Antibody variants against a HIT domain-containing protein

The target was a HIT domain-containing protein from the Parcubacteria group: MSCIFCKIVKKEIPSDVVYEDEEILGFKDVNPEAPVHLLFVPKKHIEWTDKLSEKDLFFLAKLLSIAKKVAIEKNIFKACKFIFNVGNTGDILHIHLHLLGGWKEKIPRHNI

The starting antibody Fv, its heavy chain (HC) and light chain (LC) each numbered sequentially, was: VH: QVQLVQSGAEVKKPGASVKVSCKASGYTFTGYYMNWVRQAPRQGLEWMGMINANSGSTRYAQKFKDRVTMTRDTSTSTVYMELSSLRSEDTAVYYCARQPRGFTLYQLLDYWGQGTLVTVSS VL: DIVMTQTPLSLSVTPGQPASISCRSSESVETKVGVSPLYWYLHKPGQPPQLLIYLAKKRDSGVPDRFSGSGSGTDFTLKISRVEAEDVGVYYCMQTYQKPFTFGGGTKVEIK

In silico complex, binder last:
Amino acid sequence: MSCIFCKIVKKEIPSDVVYEDEEILGFKDVNPEAPVHLLFVPKKHIEWTDKLSEKDLFFLAKLLSIAKKVAIEKNIFKACKFIFNVGNTGDILHIHLHLLGGWKEKIPRHNI
Amino acid sequence: QVQLVQSGAEVKKPGASVKVSCKASGYTFTGYYMNWVRQAPRQGLEWMGMINANSGSTRYAQKFKDRVTMTRDTSTSTVYMELSSLRSEDTAVYYCARQPRGFTLYQLLDYWGQGTLVTVSS
Amino acid sequence: DIVMTQTPLSLSVTPGQPASISCRSSESVETKVGVSPLYWYLHKPGQPPQLLIYLAKKRDSGVPDRFSGSGSGTDFTLKISRVEAEDVGVYYCMQTYQKPFTFGGGTKVEIK
Repeated sequence: MSCIFCKIVKKEIPSDVVYEDEEILGFKDVNPEAPVHLLFVPKKHIEWTDKLSEKDLFFLAKLLSIAKKVAIEKNIFKACKFIFNVGNTGDILHIHLHLLGGWKEKIPRHNI
Repeated sequence: QVQLVQSGAEVKKPGASVKVSCKASGYTFTGYYMNWVRQAPRQGLEWMGMINANSGSTRYAQKFKDRVTMTRDTSTSTVYMELSSLRSEDTAVYYCARQPRGFTLYQLLDYWGQGTLVTVSS
Repeated sequence: DIVMTQTPLSLSVTPGQPASISCRSSESVETKVGVSPLYWYLHKPGQPPQLLIYLAKKRDSGVPDRFSGSGSGTDFTLKISRVEAEDVGVYYCMQTYQKPFTFGGGTKVEIK
């Protein structure tokens, strides 16, 4: 089966889109682990490898920039988490950034 | 090829516990949720709950929350469902069923295990 | 909890004739993006449930085109344009709009 994020980018599978530009797609996790749980992915299929190009690294910086912008817009920036699951963790290999936040009380202590 | 293989049939007495296993293969185990659904004789399908295979977090249907425990072992790609304080009405076929992570609005049970008959009788 | 009500409880159908099954939810299961996470399964004795229709309207791969799904919001219909012997079993609708996921009570389809 091909990459689920590539299918979402191509609109072959529906998602709850909250941000989109030419290079980045942002959407809700519909089974959230936090009051706000969003994902940001490069539209290009990029995996964590030891061979990431400078151009690929630029897209990672853009992911963080956009996640920061959205966190500010949602008023969660002062207490949020940006999470990558890197490498052979058993997760989906297409690079994706989790934005988690919006807790009303103490932030969960499941530190990395 | 996706496969979900469940443990064999069990016979239990009222008040006992049962633990059913579901071993996954053919896909990235931690990239999905696993659900448990049961069907009692001459009854419909009933959702019991789900577990995030990556984080281990669970959500249970209210009916079962005090009696069910779902766990997973990522090293063996296996999910377990334990139901305690068994009653005769818990006699059913128990299915594990895979669910995509929350990235998509396609939140369905796409692959199912073969089912495990649990019989609760005196 | 979202209650899913199926009608009829059973159908006895002459081979080659149409069948229609209704599923009604106690509250809307339509997302803000206009899709309904409503699914139709066929459950044959000795087998796990088999997916027929996803997102109310789309046939799963390998499902004959005599099966079609329609509806939105609270009212959904599964139609079989020409019932065949292999279509015998119990049909269930299921919603995953919210937890707990709930199934309809089932519709038993038999051949006369």

Every structure and binding effect here was predicted by computer, and none was measured.

The first step put asparagine in place of HC Tyr33, which rested against target Asn31, and alanine in place of HC Asn54, which had no steady contact. Predicted binding worsened sharply compared with the starting design, our reference. The variant could not be placed reliably on the target. Losing the aromatic ring may have mattered, but the changes were not separated.

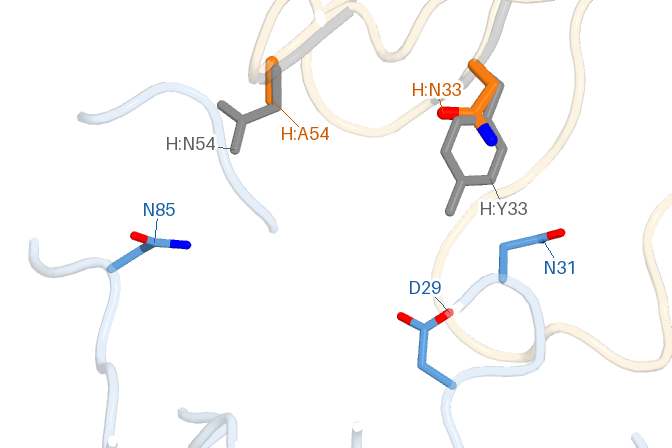
HC Asn33 and Ala54 overlaid on the reference pose near target Asp29, Asn31 and Asn85, with old side chains gray, new ones orange and target residues blue. Only one of the repeated predictions is pictured each time, with dashes for its possible hydrogen bonds; some don't hold up in repeat predictions, and the text doesn't count them.

Next came serine in place of HC Tyr33 and valine in place of HC Phe103, whose ring lay among target Phe5, Phe27, Leu39 and Ile92. What we got was a steep decline in predicted binding, with no dependable pose. Valine was probably too small for that hydrophobic pocket, though the missing tyrosine could also have been responsible.

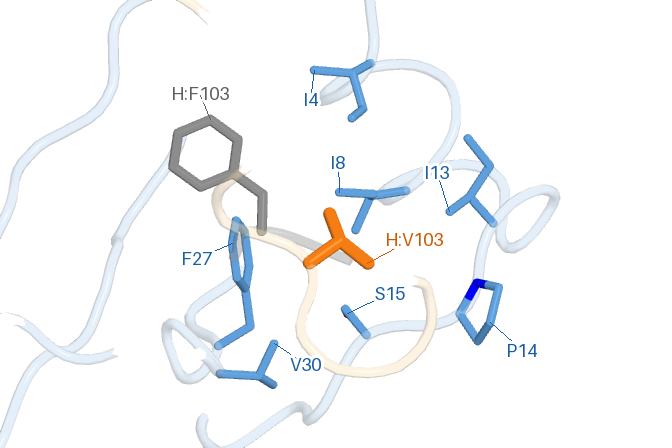
Valine in place of HC Phe103, overlaid on the reference pose near target Ile4, Ile8 and Phe27.

The third step put isoleucine in place of HC Asn52 and threonine in place of HC Ser57. Both old residues hydrogen-bonded to target Glu33. Introducing the pair left predicted affinity about unchanged, and the reference stayed. Threonine kept a hydroxyl and the bond, while isoleucine leaned against Glu33. Contacts elsewhere were both gained and lost, perhaps cancelling out.

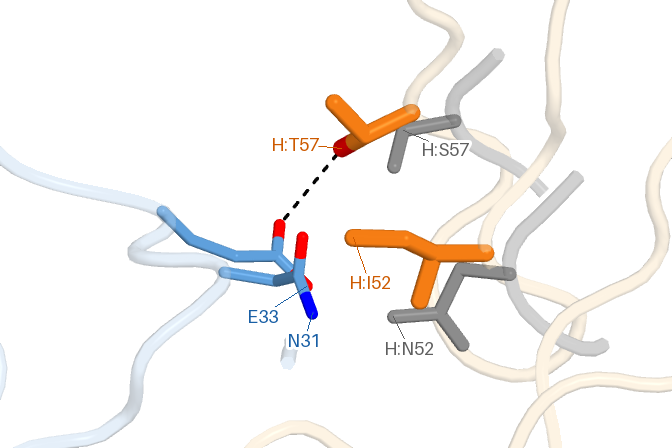
HC Ile52 and Thr57 in place of asparagine and serine, beside target Asn31 and Glu33.

Then came threonine in place of HC Tyr33, the neighbor of target Asn31, and isoleucine in place of HC Gly102, which had no consistent contact. Carrying both, the binder formed a far weaker modelled interaction than the reference, and its position was uncertain. The lost ring could explain that, as could a bulky residue where the loop needed glycine's flexibility.

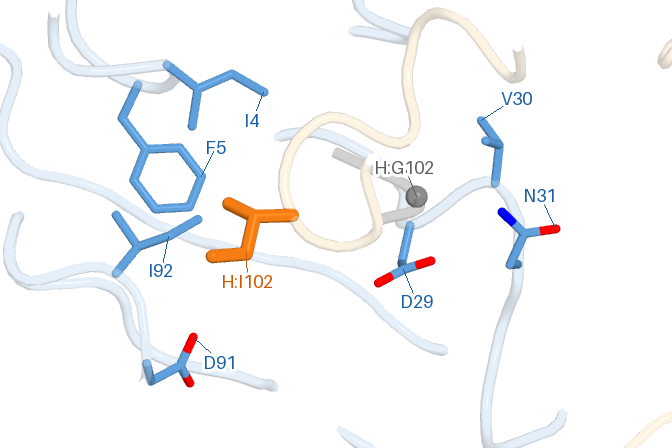
Isoleucine in place of HC Gly102, overlaid on the reference pose near target Asp29, Val30 and Asn31.

The fifth step put valine in place of HC Thr28, which touched target Gly90 and Asp91, and leucine in place of HC Phe103 in the pocket. Relative to the reference, this made a much poorer predicted binder, with no trustworthy pose. Leucine is hydrophobic but may not have replaced a flat ring, and valine also removed a hydroxyl.

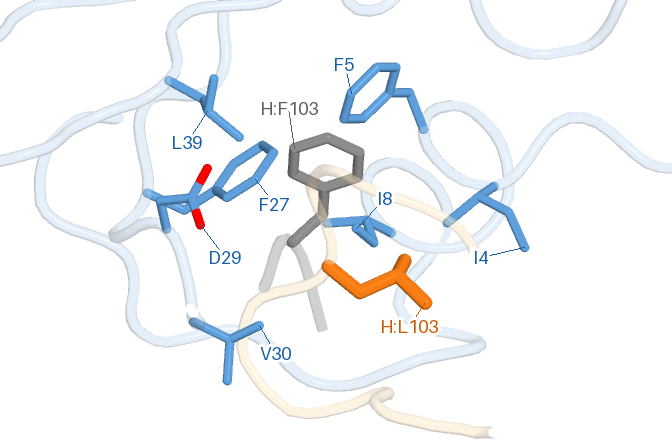
Leucine in place of HC Phe103, among target Phe5, Phe27 and Leu39.

On the other chain, phenylalanine went in place of LC Pro37, which made no regular contact with the target. Computed binding worsened greatly, and no clear pose emerged. Lost contacts did not explain this; perhaps proline's rigid ring had shaped its loop.

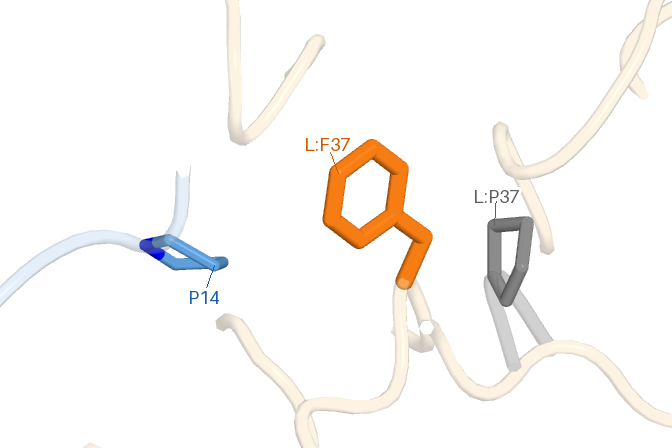
Phenylalanine in place of LC Pro37, near target Pro14.

The seventh step put serine in place of HC Thr104, which lay against target Ile13 and hydrogen-bonded to the backbone of target Pro14. The result was a decline in predicted binding and an uncertain pose. Serine keeps the hydroxyl, so threonine's methyl group may have helped with packing or loop shape in this setting.

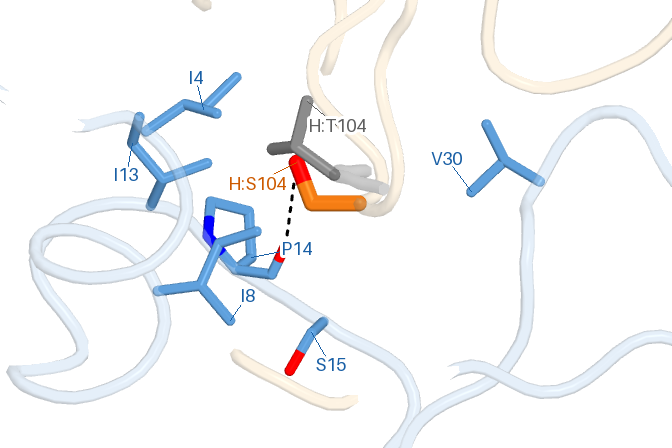
Serine in place of HC Thr104, near target Ile13, Pro14 and Ser15.

One position along, methionine went in place of HC Leu105, which touched target Val30. Introducing it greatly decreased predicted affinity and left no reliable contacts to inspect. A longer, more flexible side chain may have fitted less snugly than leucine.

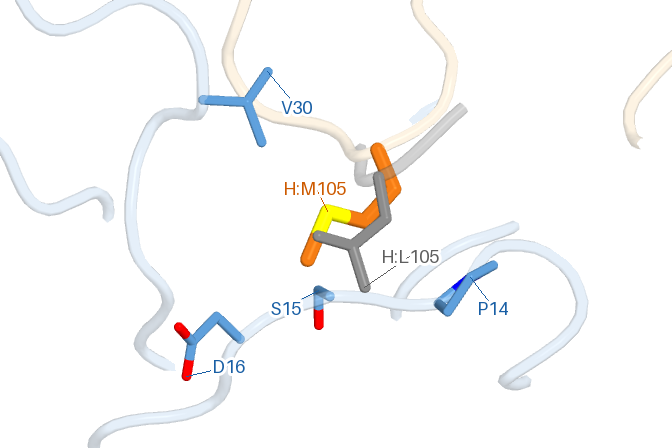
Methionine in place of HC Leu105, near target Pro14, Ser15 and Val30.

The ninth step put glutamine in place of HC Thr28, which sat against target Gly90 and Asp91. With it, the modelled interaction was much weaker than the reference's, and the binder found no convincing position. Since valine had also appeared in a poorer variant, this spot may have suited a residue both small and polar.

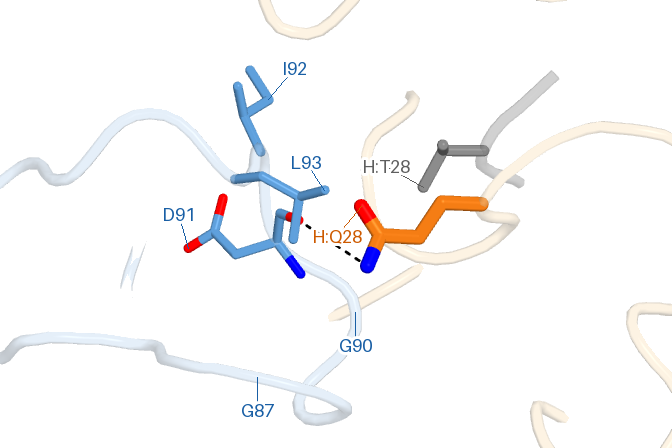
Glutamine in place of HC Thr28, beside target Gly90, Asp91 and Ile92.

Next, valine went in place of HC Thr104, the partner of target Ile13 and Pro14, and phenylalanine in place of LC Leu55, which only grazed Pro14. Against the reference, these made a far poorer predicted binder whose pose was unresolved. Valine cannot make threonine's side-chain hydrogen bond, but crowding by the new ring was also possible.

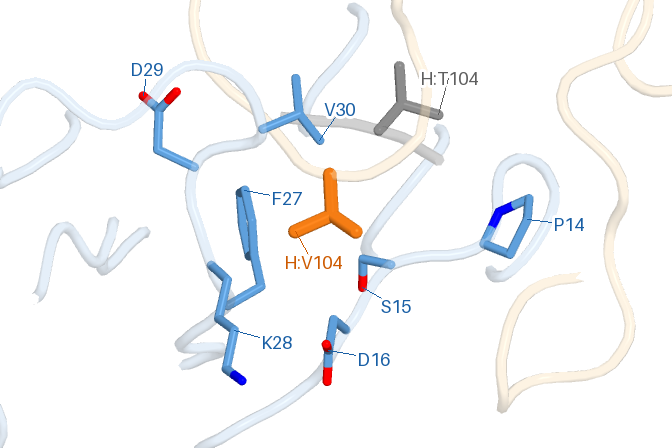
Valine in place of HC Thr104, near target Pro14, Ser15 and Val30.

The eleventh step combined serine in place of HC Thr104, again beside target Ile13 and Pro14, with glutamine in place of HC Leu108, which had no stable contact. Predicted binding improved greatly, and this variant became the reference. HC Ser104 only brushed target Ile8, Ile13, Pro14, Ser15 and Val30, and HC Gln108 made no steady contact, so their contacts did not explain the gain. But recall that serine alone had lowered predicted binding. Glutamine therefore made the difference, at least alongside serine, possibly by altering how the loop sat.

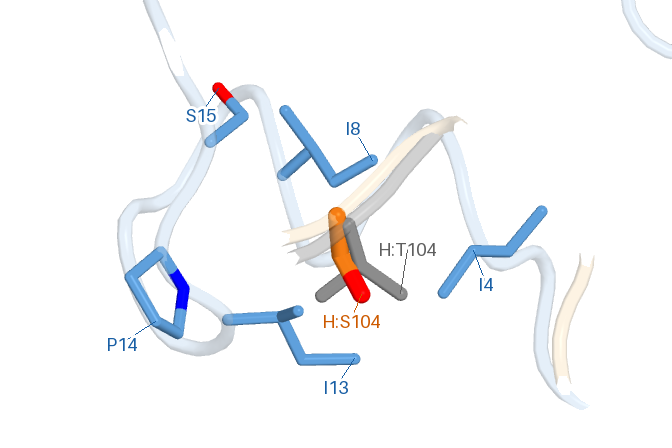
Serine in place of HC Thr104, among target Ile8, Ile13, Pro14 and Ser15.

On that background came alanine in place of HC Thr30, which hydrogen-bonded to the backbone of target Gly90, and isoleucine in place of HC Leu105. That leucine now lay against target Pro14 and Ser15, with a backbone-to-backbone hydrogen bond to Pro14. What followed was a large decline in predicted binding, without a dependable pose. Isoleucine's branching near the backbone may have disturbed the loop, while alanine gave up a hydroxyl.

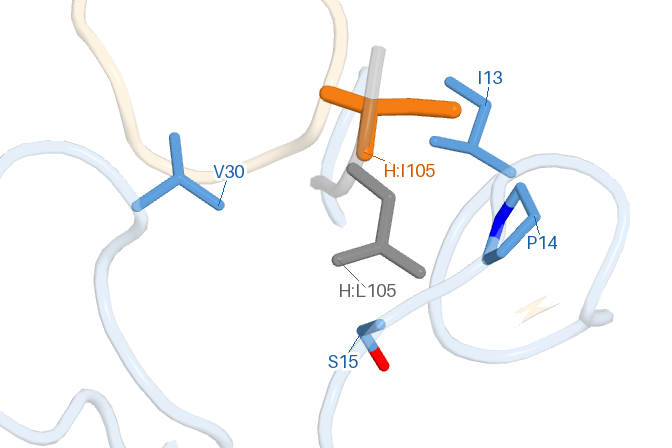
Isoleucine in place of HC Leu105, near target Ile13, Pro14 and Ser15.

The thirteenth step put leucine in place of HC Asn52, which by now hardly reached target Glu33. Introducing it increased predicted affinity, and it was carried into a new reference. Leucine itself made no lasting contact, but HC Arg59 gained a salt bridge to target Glu33 and a hydrogen bond to the backbone of target Asn31. The benefit was probably indirect, with arginine better placed to meet the negative charge. Isoleucine, tried earlier in a pair and on another background, had brought no gain, so hydrophobicity alone may not have sufficed.

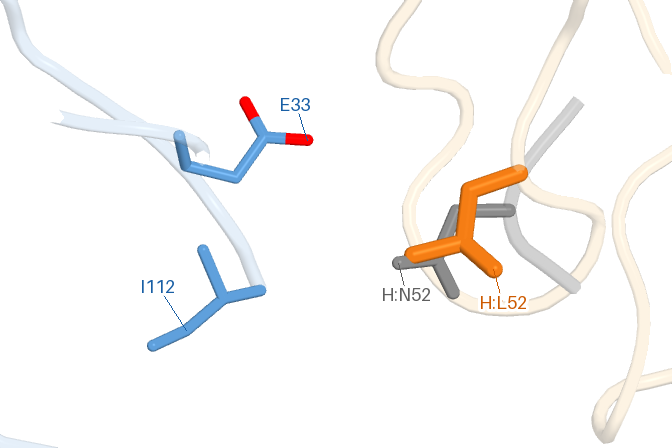
Leucine in place of HC Asn52, near target Glu33 and Ile112.

Then arginine went in place of HC Thr30, which in this reference only skimmed target Asp91. Carrying it, the binder formed a modelled interaction that roughly matched the reference's, and the change was not kept. Arginine hydrogen-bonded to the backbone of target Asn88, but the cost of ordering a long side chain may have offset that bond.

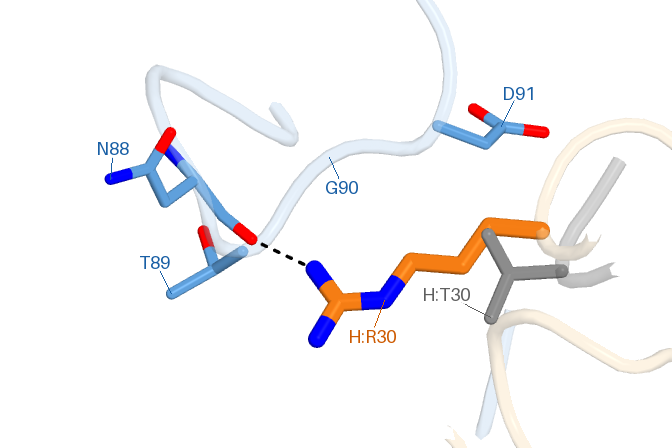
Arginine in place of HC Thr30, near target Asn88, Gly90 and Asp91.

The fifteenth step put histidine in place of LC Val33, which lightly touched target Asp16. Relative to the reference, it made a much poorer predicted binder. Yet histidine pressed against target Pro14 and Asp16, and hydrogen-bonded to Asp16 and the backbone of target Ser15. Despite further gains elsewhere, HC Leu105 lost its backbone bond to Pro14 and its contact with Ser15, and HC Phe103 lost target Ile4. Histidine may have displaced the HC loop from contacts worth more than the new ones.

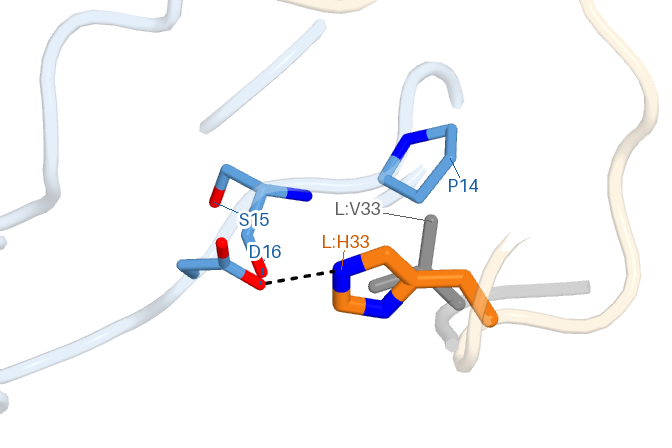
Histidine in place of LC Val33 near target Pro14, Ser15 and Asp16, with the reference overlaid on the new pose.

The best design overall carried HC Leu52, Ser104 and Gln108. It was predicted to bind far better than the start, with moderate confidence in its interface. Its sequence was: VH: QVQLVQSGAEVKKPGASVKVSCKASGYTFTGYYMNWVRQAPRQGLEWMGMILANSGSTRYAQKFKDRVTMTRDTSTSTVYMELSSLRSEDTAVYYCARQPRGFSLYQQLDYWGQGTLVTVSS VL: DIVMTQTPLSLSVTPGQPASISCRSSESVETKVGVSPLYWYLHKPGQPPQLLIYLAKKRDSGVPDRFSGSGSGTDFTLKISRVEAEDVGVYYCMQTYQKPFTFGGGTKVEIK

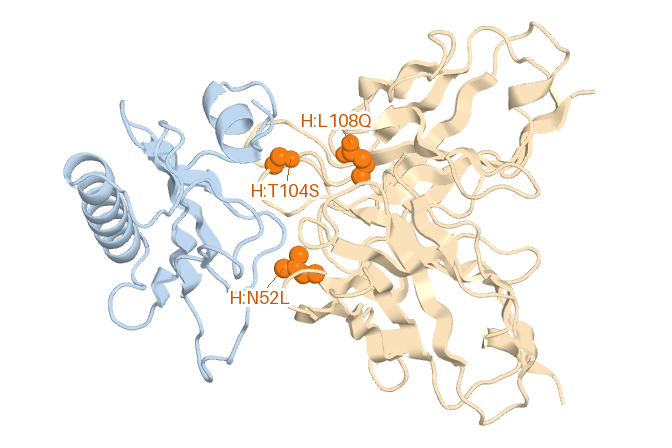
The whole final complex, with the target pale blue, the binder pale orange and the changed side chains as orange spheres.

So what did this target want? The predictions favored an aromatic HC Phe103 in the pocket of target Ile4, Phe5, Phe27, Leu39 and Ile92, with HC Leu105 and Tyr106 along target Ile13 to Ser15, and a small HC Gly102 bonded backbone to backbone with target Val30. Around target Asn31, they favored the ring of HC Tyr33 and hydrogen bonds from HC Gln107 and LC Lys99. At target Glu33, they favored the hydroxyl of HC Ser57 and the positive charge of HC Arg59. Away from steady contact, they preferred leucine at HC 52, and glutamine at HC 108 together with serine at HC 104.

The predictions argued against methionine at HC 105 and larger residues at HC 28, LC 33 or LC 37. They also disfavored replacing HC Tyr33 or Phe103, though that evidence came only from paired changes. Above all, they favored preserving the fit of the central HC loop over simply adding contacts.